Q: What surface of the target does this binder cover?

A: The target is a bacterial molybdopterin synthase sulfur carrier subunit. The binder, an antibody Fv, covers a hydrophobic patch of strand residues, the neighbouring loops, and helical positions bearing arginines. All structures and binding effects here are computed, not measured.

Q: Here is the target sequence: MKILYFAWLRSKIGVPTETVDLPAEVATVGDLVEWLKTRSPRHAEALANSKVVKVAVNQEHVPYDHPIAATDEVALFPPVTGG

And here is the starting design: VH: EVQLVESGGGLVQPGGSLRLSCAASGFTLTDYDMNWVRQAPGKGLEWVGEILSPSNDDTTHYAESVKGRFTISRDDSKNSLYLQMNSLKTEDTAVYYCARENDDDDYGGDYEYGLDPWGQGTTVTVSS VL: DIVMTQTPLSLSVTPGQPASISCKSSQSFRLKIMLMYFNWVLQKPGQSPQRLIYEVSNRASGVPDRFSGSGSGTDFTLKISRVEAEDVGVYYCMQSISYPTFGQGTKLEIK

In silico complex, binder last:
């Protein structure tokens, strides 16, 4: 799975992208975000408040209960309201 | 005044090594991600690599064309960025620029992403 | 890698006339957040590169209002409404959705 980070998420995590091996227990976007928090203190800090972390799967905005697959591209970014 | 000044360029034979320096003034280099970009004679711009701020454990990333041969480092006490170039090839001949990456941080949502400022460049010539 | 393709690669323009430069990306900027990572860079003769336009359409400090940027998806445009002698140089589009890549450059000359 390829993950893209944008804006302050990119800065806090320290990379624009990463490739991960999706664990079998990770079935939804919400599961993925919680699992990513375990990868490092930087991930935990950046992803701590799900209200400010939006997700797109294959470039479509999705809710946290959306299913994911190992071949998906997932983008994480803050809310984009006027910018 | 925010400024970047590169140095250390020169003539070197294929297979040789060279170390470039980039001195920063007017800002604290460790607050930013820093980049190297090169320009071969008569060609366009090519990204070489980056080093992230110390808050990201000085993580580095490189273009495929230089991976394994080039190493980016930083000396916080000198407010300076370095590019160590090993196993140089004739295709590494270029002007090398350092550039500061502006990005949005968690403090205000500033939208001025991109490389700014750029240094003046230092010329590396790899020739037999 | 994300490929940025500029057209034309060379322009010769009479002073006072408009100019237009296209940039096409192999990666769609479909998500609005991605637009933050599209820039135009200018390299004047004998000078280092300098940021010209950030986030598709915002002029960097000191850039005259005759410069404008637009675009979305895969297609981006830089326009100069009235070219002046000081505008000569090479214009690059740039993305940083991933690790940075640049277009080939468009050389602007005065005829």
């Amino acid at each position: 799975m390829k993950i893209l980070y944008f804006a302050w998420l990119r800065s806090k995590i320290g990379v624009p992208t990463e490739t991960v091996d999706l664990p079998a227990e990770v079935a939804t976007v919400g599961d993925l975000v919680e699992w990513l928090k375990t990868r490092s203190p930087r991930h935990a800090e950046a992803l701590a408040n799900s209200k400010v972390v939006k997700v797109a799967v294959n470039q479509e905005h999705v809710p946290y209960d959306h299913p994911i697959a190992a071949t998906d591209e997932v983008a994480l970014f803050p809310p984009v309201t006027g910018g | 005044e925010v400024q970047l000044v590169e140095s250390g360029g020169g003539l070197v034979q294929p297979g040789g090594s060279l170390r470039l320096s980039c001195a920063a003034s007017g800002f604290t280099l460790t607050d930013y991600d820093m980049n190297w970009v090169r320009q071969a004679p008569g060609k366009g711009l090519e990204w070489v690599g980056e080093i992230l701020s110390p808050s990201n454990d000085d993580t580095t990333h490189y273009a495929e064309s230089v991976k394994g041969r080039f190493t980016i480092s930083r000396d916080d006490s000198k407010n300076s960025l370095y590019l160590q170039m090993n196993s140089l090839k004739t295709e590494d001949t270029a002007v090398y620029y350092c550039a500061r990456e502006n990005d949005d941080d968690d403090y205000g949502g500033d939208y001025e992403y991109g490389l700014d400022p750029w240094g003046q460049g230092t010329t590396v010539t790899v020739s037999s | 890698d994300i490929v940025m393709t500029q057209t034309p690669l060379s322009l010769s323009v009479t002073p006072g006339q408009p100019a237009s430069i296209s940039c096409k990306s192999s990666q769609s900027f479909r998500l609005k957040i991605m637009l933050m990572y599209f820039n135009w860079v200018l390299q004047k003769p004998g000078q280092s590169p300098q940021r010209l336009i950030y986030e598709v359409s915002n002029r960097a400090s000191g850039v005259p209002d005759r410069f404008s940027g637009s675009g979305s998806g895969t297609d981006f445009t830089l326009k100069i409404s009235r070219v002046e002698a000081e505008d000569v140089g090479v214009y690059y589009c740039m993305q940083s959705i991933s690790y940075p890549t640049f277009g080939q450059g468009t050389k602007l000359e005065i005829k």

How are the residues named?

A: H: and L: mark the binder's heavy and light chains, and target residues have no prefix. Numbering is sequential along each chain, not by an antibody scheme. Each mutant is compared with its parent, the best design so far.

Q: Which direction does affinity move with H:D104Y and L:R30S?

A: Nowhere; predicted affinity stays about level, and the parent is kept. H:D104 rests against A7 and hydrogen-bonds to S11 through its backbone, whereas the tyrosine simply lies against S11. L:R30S keeps contact with Q59 and trades a salt bridge with E60 for a hydrogen bond to Q59. The changes may offset each other, or each may matter little.

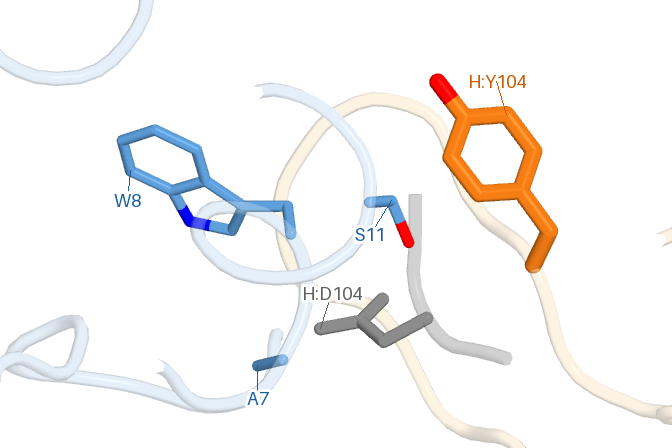
H:D104Y is shown near A7, W8 and S11, with the old side chain gray, the new one orange and target residues blue. Dashes in these pictures mark polar contacts in a single prediction; the description keeps to bonds found in a majority of the models.

Q: What are L:I33Y and L:S96E likely to do to binding?

A: Likely diminish it, by the prediction. In the parent, L:I33 nestles against hydrophobic F6, F77 and V80, and the L:S96 backbone hydrogen-bonds to R10. The mutant cannot be placed reliably, so its contacts are unknown, and neither mutation can be blamed alone.

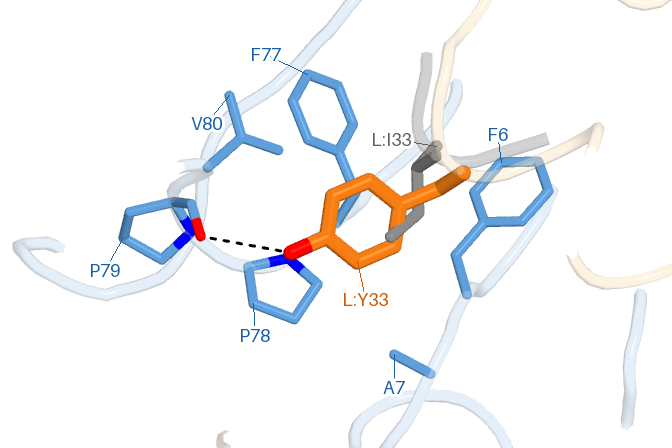
L:I33Y is shown with F6, F77 and V80.

Q: Does L:Y99F make the binder stick better?

A: No, it makes predicted binding worse. L:Y99, in CDR-L3, lies against P16, a common pairing of aromatic ring and proline. Phenylalanine lacks only the hydroxyl, which suggests that group matters, but there is no dependable model of the mutant to show why.

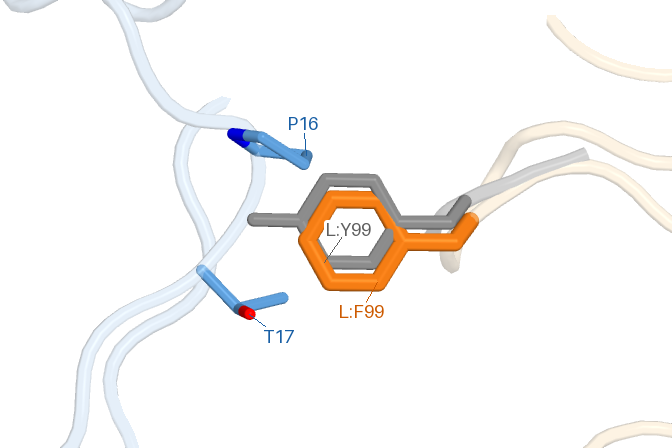
L:Y99F is laid onto the parent's pose beside P16 and T17.

Q: Identify the impact of H:Y111H with L:Y99R on binding strength.

A: Computed binding strength decreases. H:Y111 has no stable target contact in the parent, while L:Y99R replaces the ring on P16 with a flexible, charged chain. That may cost packing, but the new arrangement is uncertain and the two effects cannot be separated.

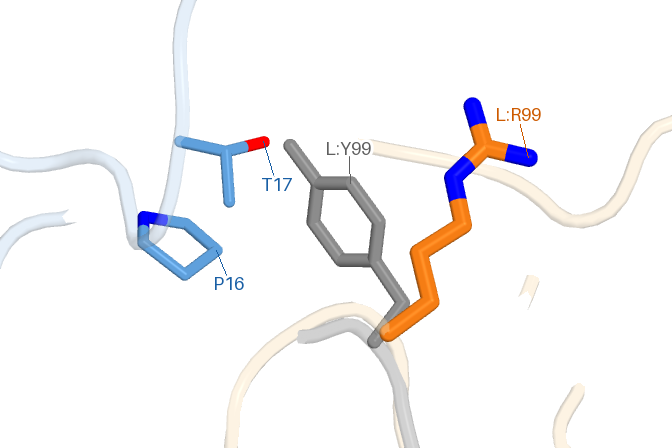
L:Y99R is shown beside P16 and T17.

Q: Suppose L:I33W is introduced. What happens to binding?

A: Predicted binding decreases. Tryptophan is hydrophobic too, but much larger than isoleucine, and the space by F6, F77 and V80 may not accommodate it. That remains an inference, since the mutant has no trustworthy pose.

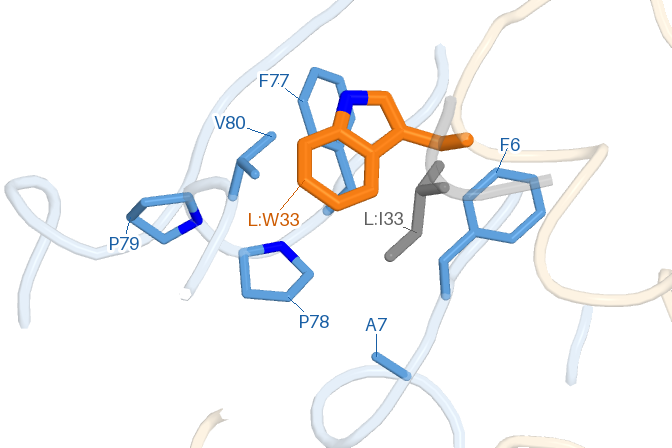
L:I33W is shown with F6, F77 and V80.

Q: Which way does affinity move with L:I97D?

A: Downward, in the prediction. L:I97 sits against F6 and hydrogen-bonds to R10 through its backbone. The aspartate's contacts are unresolved, but a short, charged side chain is probably a poor partner for a phenyl ring, even with positive R10 nearby.

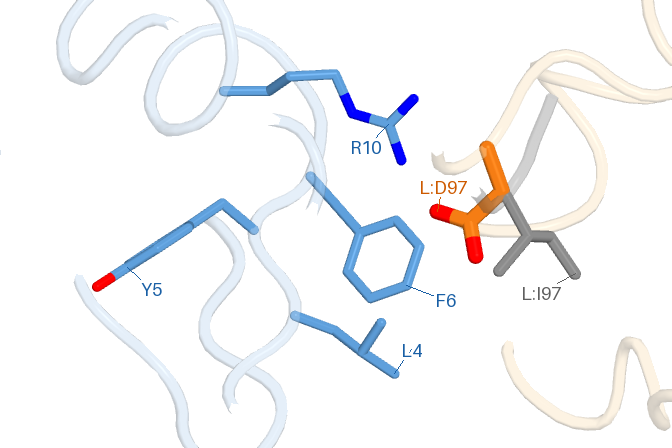
L:I97D is laid onto the parent's pose near L4, F6 and R10.

Q: What's L:L31H likely to do to binding?

A: It is expected to diminish it. L:L31, in CDR-L1, fits against A56 and Q59. Histidine is flatter and more polar, and may match the small, nonpolar A56 less well, though its own placement is unclear.

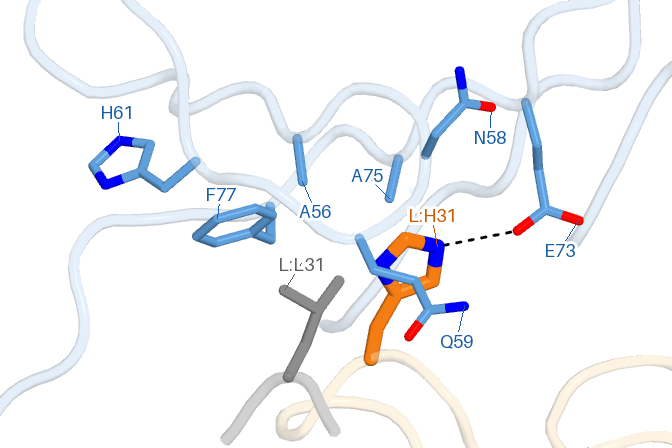
L:L31H is shown with A56, Q59, A75 and F77.

Q: Do H:Y107D and H:G108D make the binder stick better?

A: Yes, they improve predicted binding, and both are carried into the new parent. Neither CDR-H3 position touches the target consistently, before or after, although the L:R30 backbone gains a hydrogen bond to Q59. Added negative charge or an altered loop shape might help, but the local contacts do not explain the gain or single out either mutation.

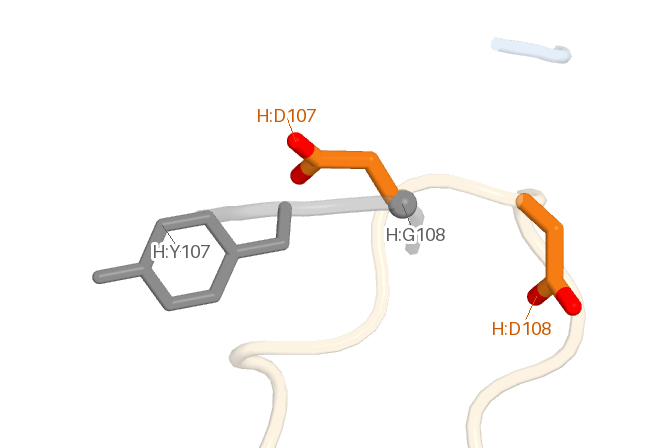
H:Y107D and H:G108D are shown with the earlier binder laid onto the mutant's pose and no target residue close enough to draw.

Q: Identify the impact of L:S28Y on binding strength.

A: Predicted binding strength decreases sharply. The small L:S28 hydrogen-bonds to Q59 in a target loop. Tyrosine also has a hydroxyl, but holds it much farther out on a bulky ring, probably out of position for that bond. No reliable structure confirms this.

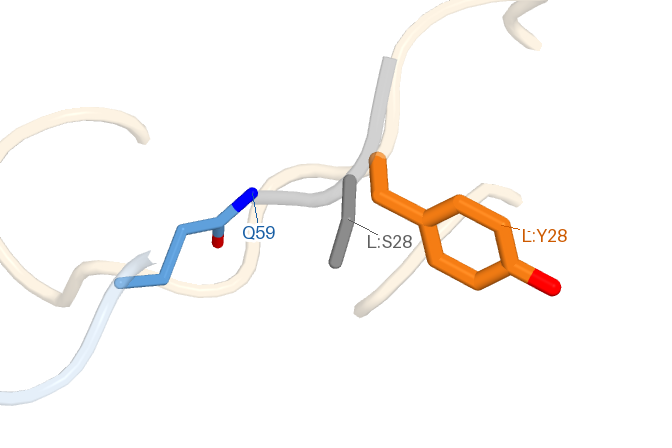
L:S28Y is shown beside Q59.

Q: If L:R30G goes in, what happens to binding?

A: Modelled binding increases, and this mutant becomes the parent. Arginine both leans on Q59 and bonds to it through the backbone; the starting design's salt bridge with E60 is already absent. Glycine keeps the backbone bond, and L:S28 gains a backbone bond to Q59 too. Removing the side chain may let CDR-L1 settle better around that glutamine.

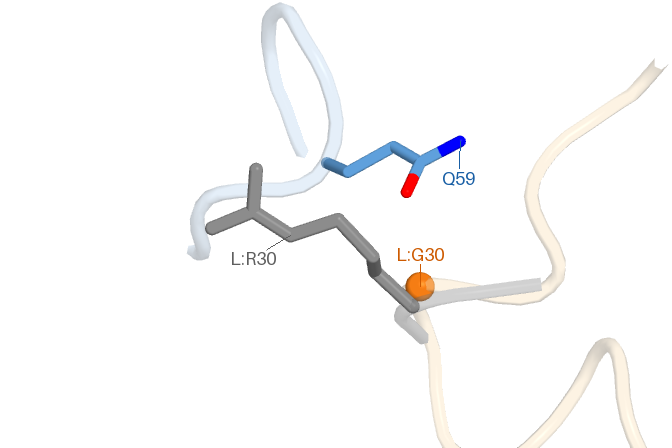
L:R30G is shown beside Q59.

Q: Which direction does affinity move with L:Y37I?

A: Steeply downward, as computed. L:Y37 lies against F6 and R10 and hydrogen-bonds to the A7 backbone. Isoleucine retains only the F6 contact. Elsewhere, L:K32 meets G83 and L:M36 meets V80, but H:N56 loses its bond to the S11 backbone. A short, branched side chain may lack the reach or polarity this position needs.

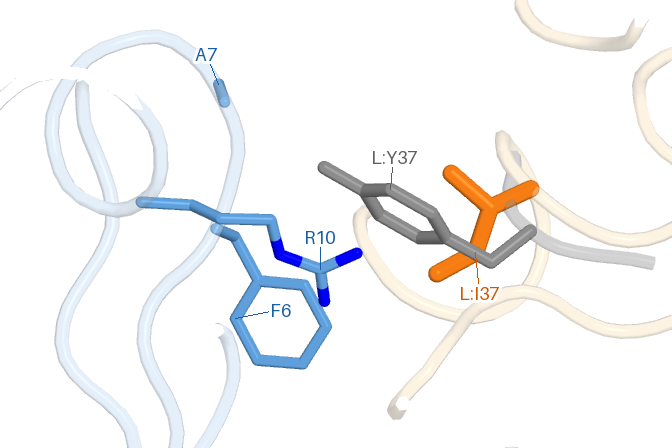
L:Y37I is shown with F6, A7 and R10.

Q: What's L:Y99L likely to do to binding?

A: It is predicted to diminish it greatly. Leucine offers P16 neither a flat ring nor a hydroxyl. Its contacts cannot be assigned with confidence, but hydrophobicity alone seems insufficient here.

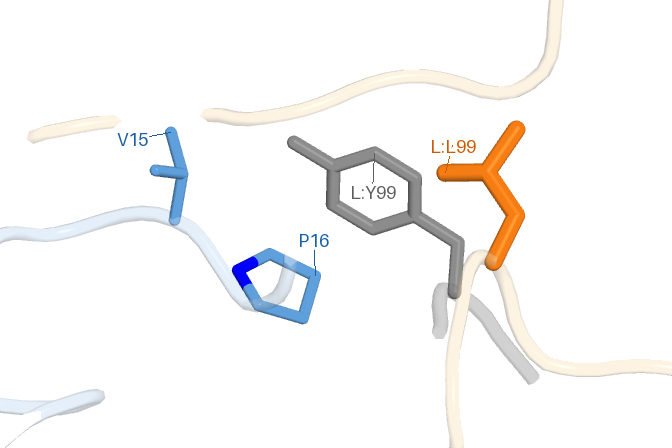
L:Y99L is laid onto the parent's pose beside V15 and P16.

Q: Do L:L31S and L:Y37M make the binder stick better?

A: No, they make predicted binding far worse, and no convincing pose emerges. Serine offers less surface to A56 and Q59, while methionine removes the ring against F6 and R10 and the hydroxyl available to A7. Either change, or both, could be responsible.

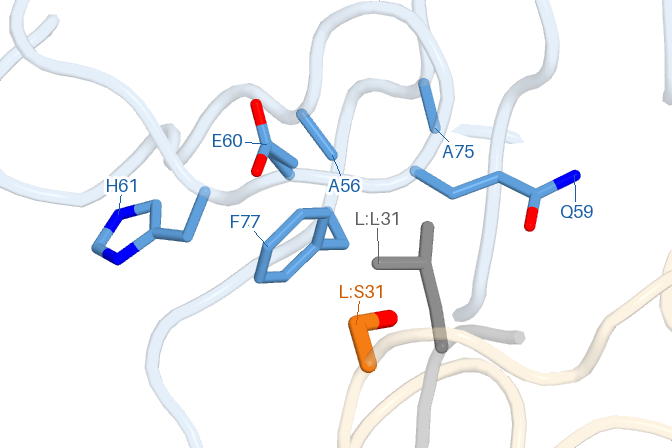
L:L31S is shown with A56, Q59, A75 and F77.

Q: Identify the impact of H:D57E with L:S98M on binding strength.

A: Modelled binding strength decreases a great deal. H:D57, in CDR-H2, forms a salt bridge with R42, and L:S98 just grazes P16 and T17. Longer side chains might misalign the bridge or crowd the target, but the mutant's geometry is too uncertain to tell.

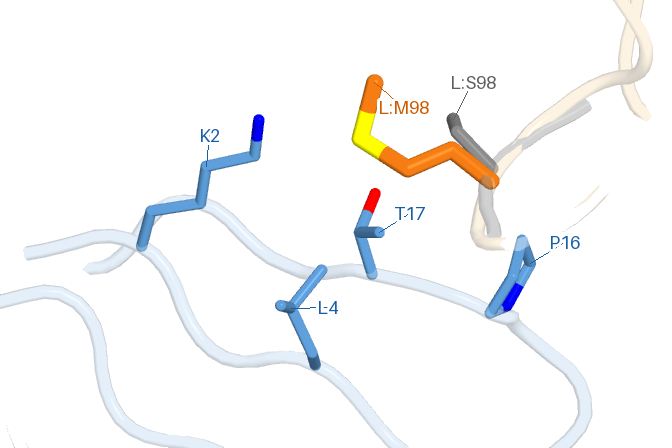
L:S98M is shown with K2, L4, P16 and T17.

Q: Suppose H:D108G and L:L31F are introduced. What happens to binding?

A: Predicted binding decreases sharply. H:D108G restores glycine at a position with no lasting target contact in the parent, and L:L31F puts a rigid ring where leucine meets A56 and Q59. Crowding or a looser CDR-H3 is plausible, but there is no credible pose to distinguish them.

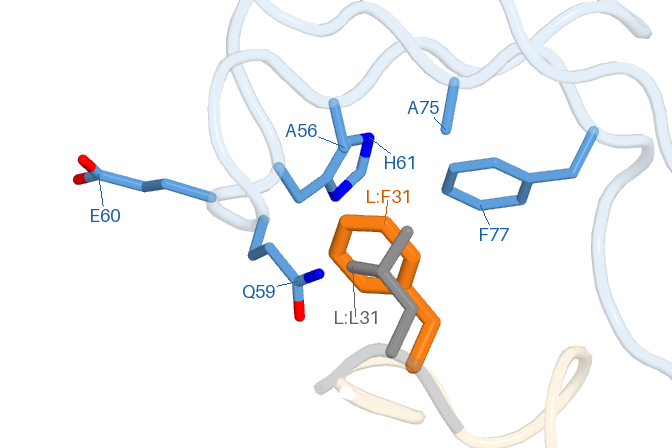
L:L31F is shown with A56, Q59, A75 and F77.

Q: Which way does affinity move with L:L31M?

A: Downward, according to the prediction. Methionine keeps the contacts with A56 and Q59 and also reaches A75 and F77, so lost contacts do not explain the drop. Leucine's branched shape may fit better, or the more flexible methionine may cost more to hold still.

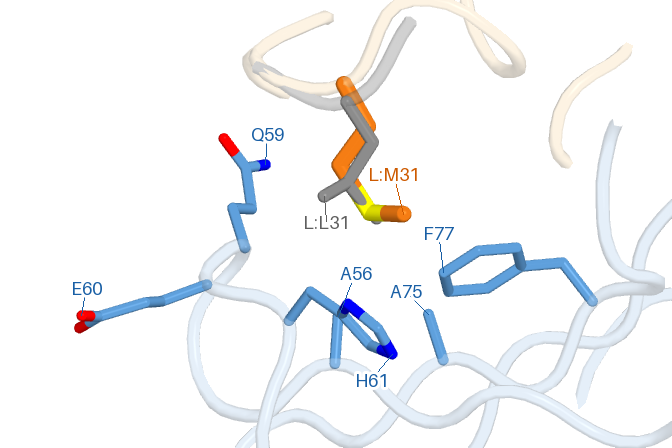
L:L31M is shown with A56, Q59, A75 and F77.

Q: What's L:Y99F likely to do in the current parent?

A: It is expected to diminish binding here too. This time there is a usable model: phenylalanine rests on P16 as tyrosine does, and L:I33 picks up contact with V80. The hydroxyl again appears useful, though these contacts reveal no partner for it.

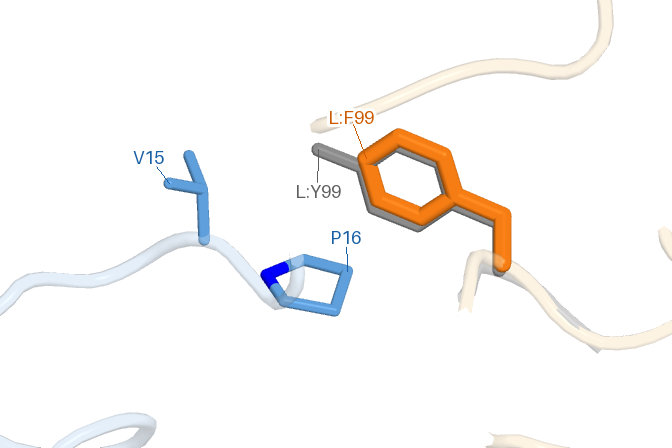
L:Y99F is shown beside V15 and P16.

Q: Does L:Y37R make the binder stick better?

A: Yes, it greatly improves predicted binding, and it is carried forward. The local contacts do not explain this: arginine gives up tyrosine's packing on F6 and R10 and its bond to A7, and puts a positive charge near positive R10. H:L52 also leaves G14, and H:N56 loses its bond to the S11 backbone. However, H:D105 gains a hydrogen bond to S11, and H:D107 now touches and hydrogen-bonds to W8. The benefit may come from a shift that engages CDR-H3 more fully.

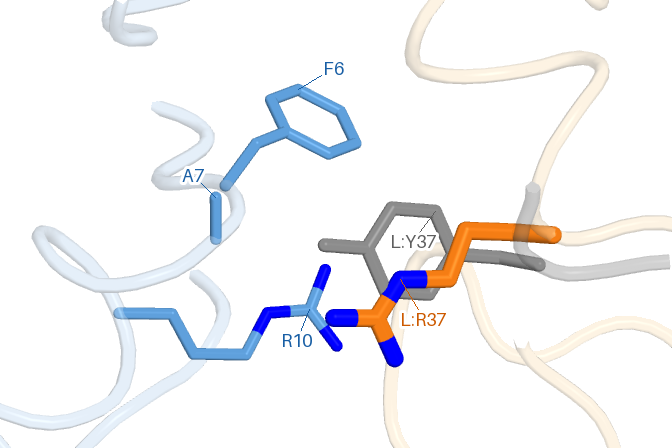
L:Y37R is shown with F6, A7 and R10.

Q: Which design ranks best overall?

A: The one carrying H:Y107D, H:G108D, L:R30G and L:Y37R. Its predicted binding is far better than the starting design's, and its interface is modelled with confidence. Its sequence is: VH: EVQLVESGGGLVQPGGSLRLSCAASGFTLTDYDMNWVRQAPGKGLEWVGEILSPSNDDTTHYAESVKGRFTISRDDSKNSLYLQMNSLKTEDTAVYYCARENDDDDDDGDYEYGLDPWGQGTTVTVSS VL: DIVMTQTPLSLSVTPGQPASISCKSSQSFGLKIMLMRFNWVLQKPGQSPQRLIYEVSNRASGVPDRFSGSGSGTDFTLKISRVEAEDVGVYYCMQSISYPTFGQGTKLEIK

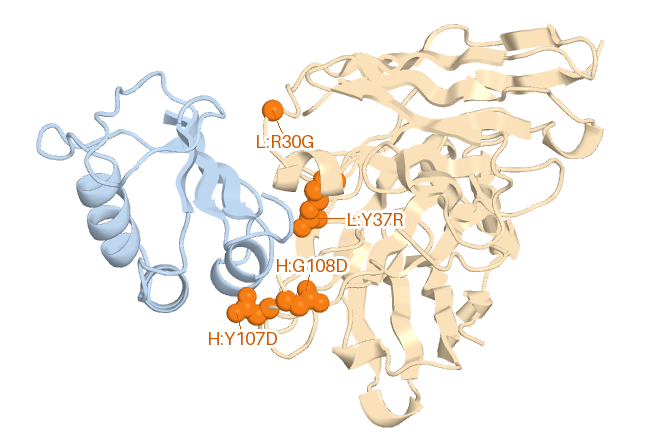
The whole final complex is shown with the target pale blue, the binder pale orange and side chains that differ from the start as orange spheres.

Q: What does this target want from a binder?

A: The predictions favor medium-sized hydrophobic side chains over the strand patch: L:L31 against A56 and Q59, L:I33 against F6, F77 and V80, and L:M34 and L:I97 against F6. Around Q59 they favor small residues, L:S28 and L:G30, with backbones free to hydrogen-bond. On P16 they favor L:Y99, hydroxyl included.

The heavy chain supplies much of the polar contact. H:D57 forms a salt bridge with R42, supported by hydrogen bonds from H:N56 and H:T59. H:D105 and H:D107 bond to S11 and W8, the backbones of H:D108 and H:G109 bond to T81, and H:Y111 covers A7 and V80. These roles come from the modelled complex, not from isolated mutations. L:R37 is favored over tyrosine, probably for an indirect effect, so it is no general case for pairing like charges.

The predictions argue against bulk at L:S28 or L:I33, aspartate at L:I97, isoleucine at L:R37, and even conservative replacements of L:L31 or L:Y99. Touching more of this target does not by itself improve predicted binding.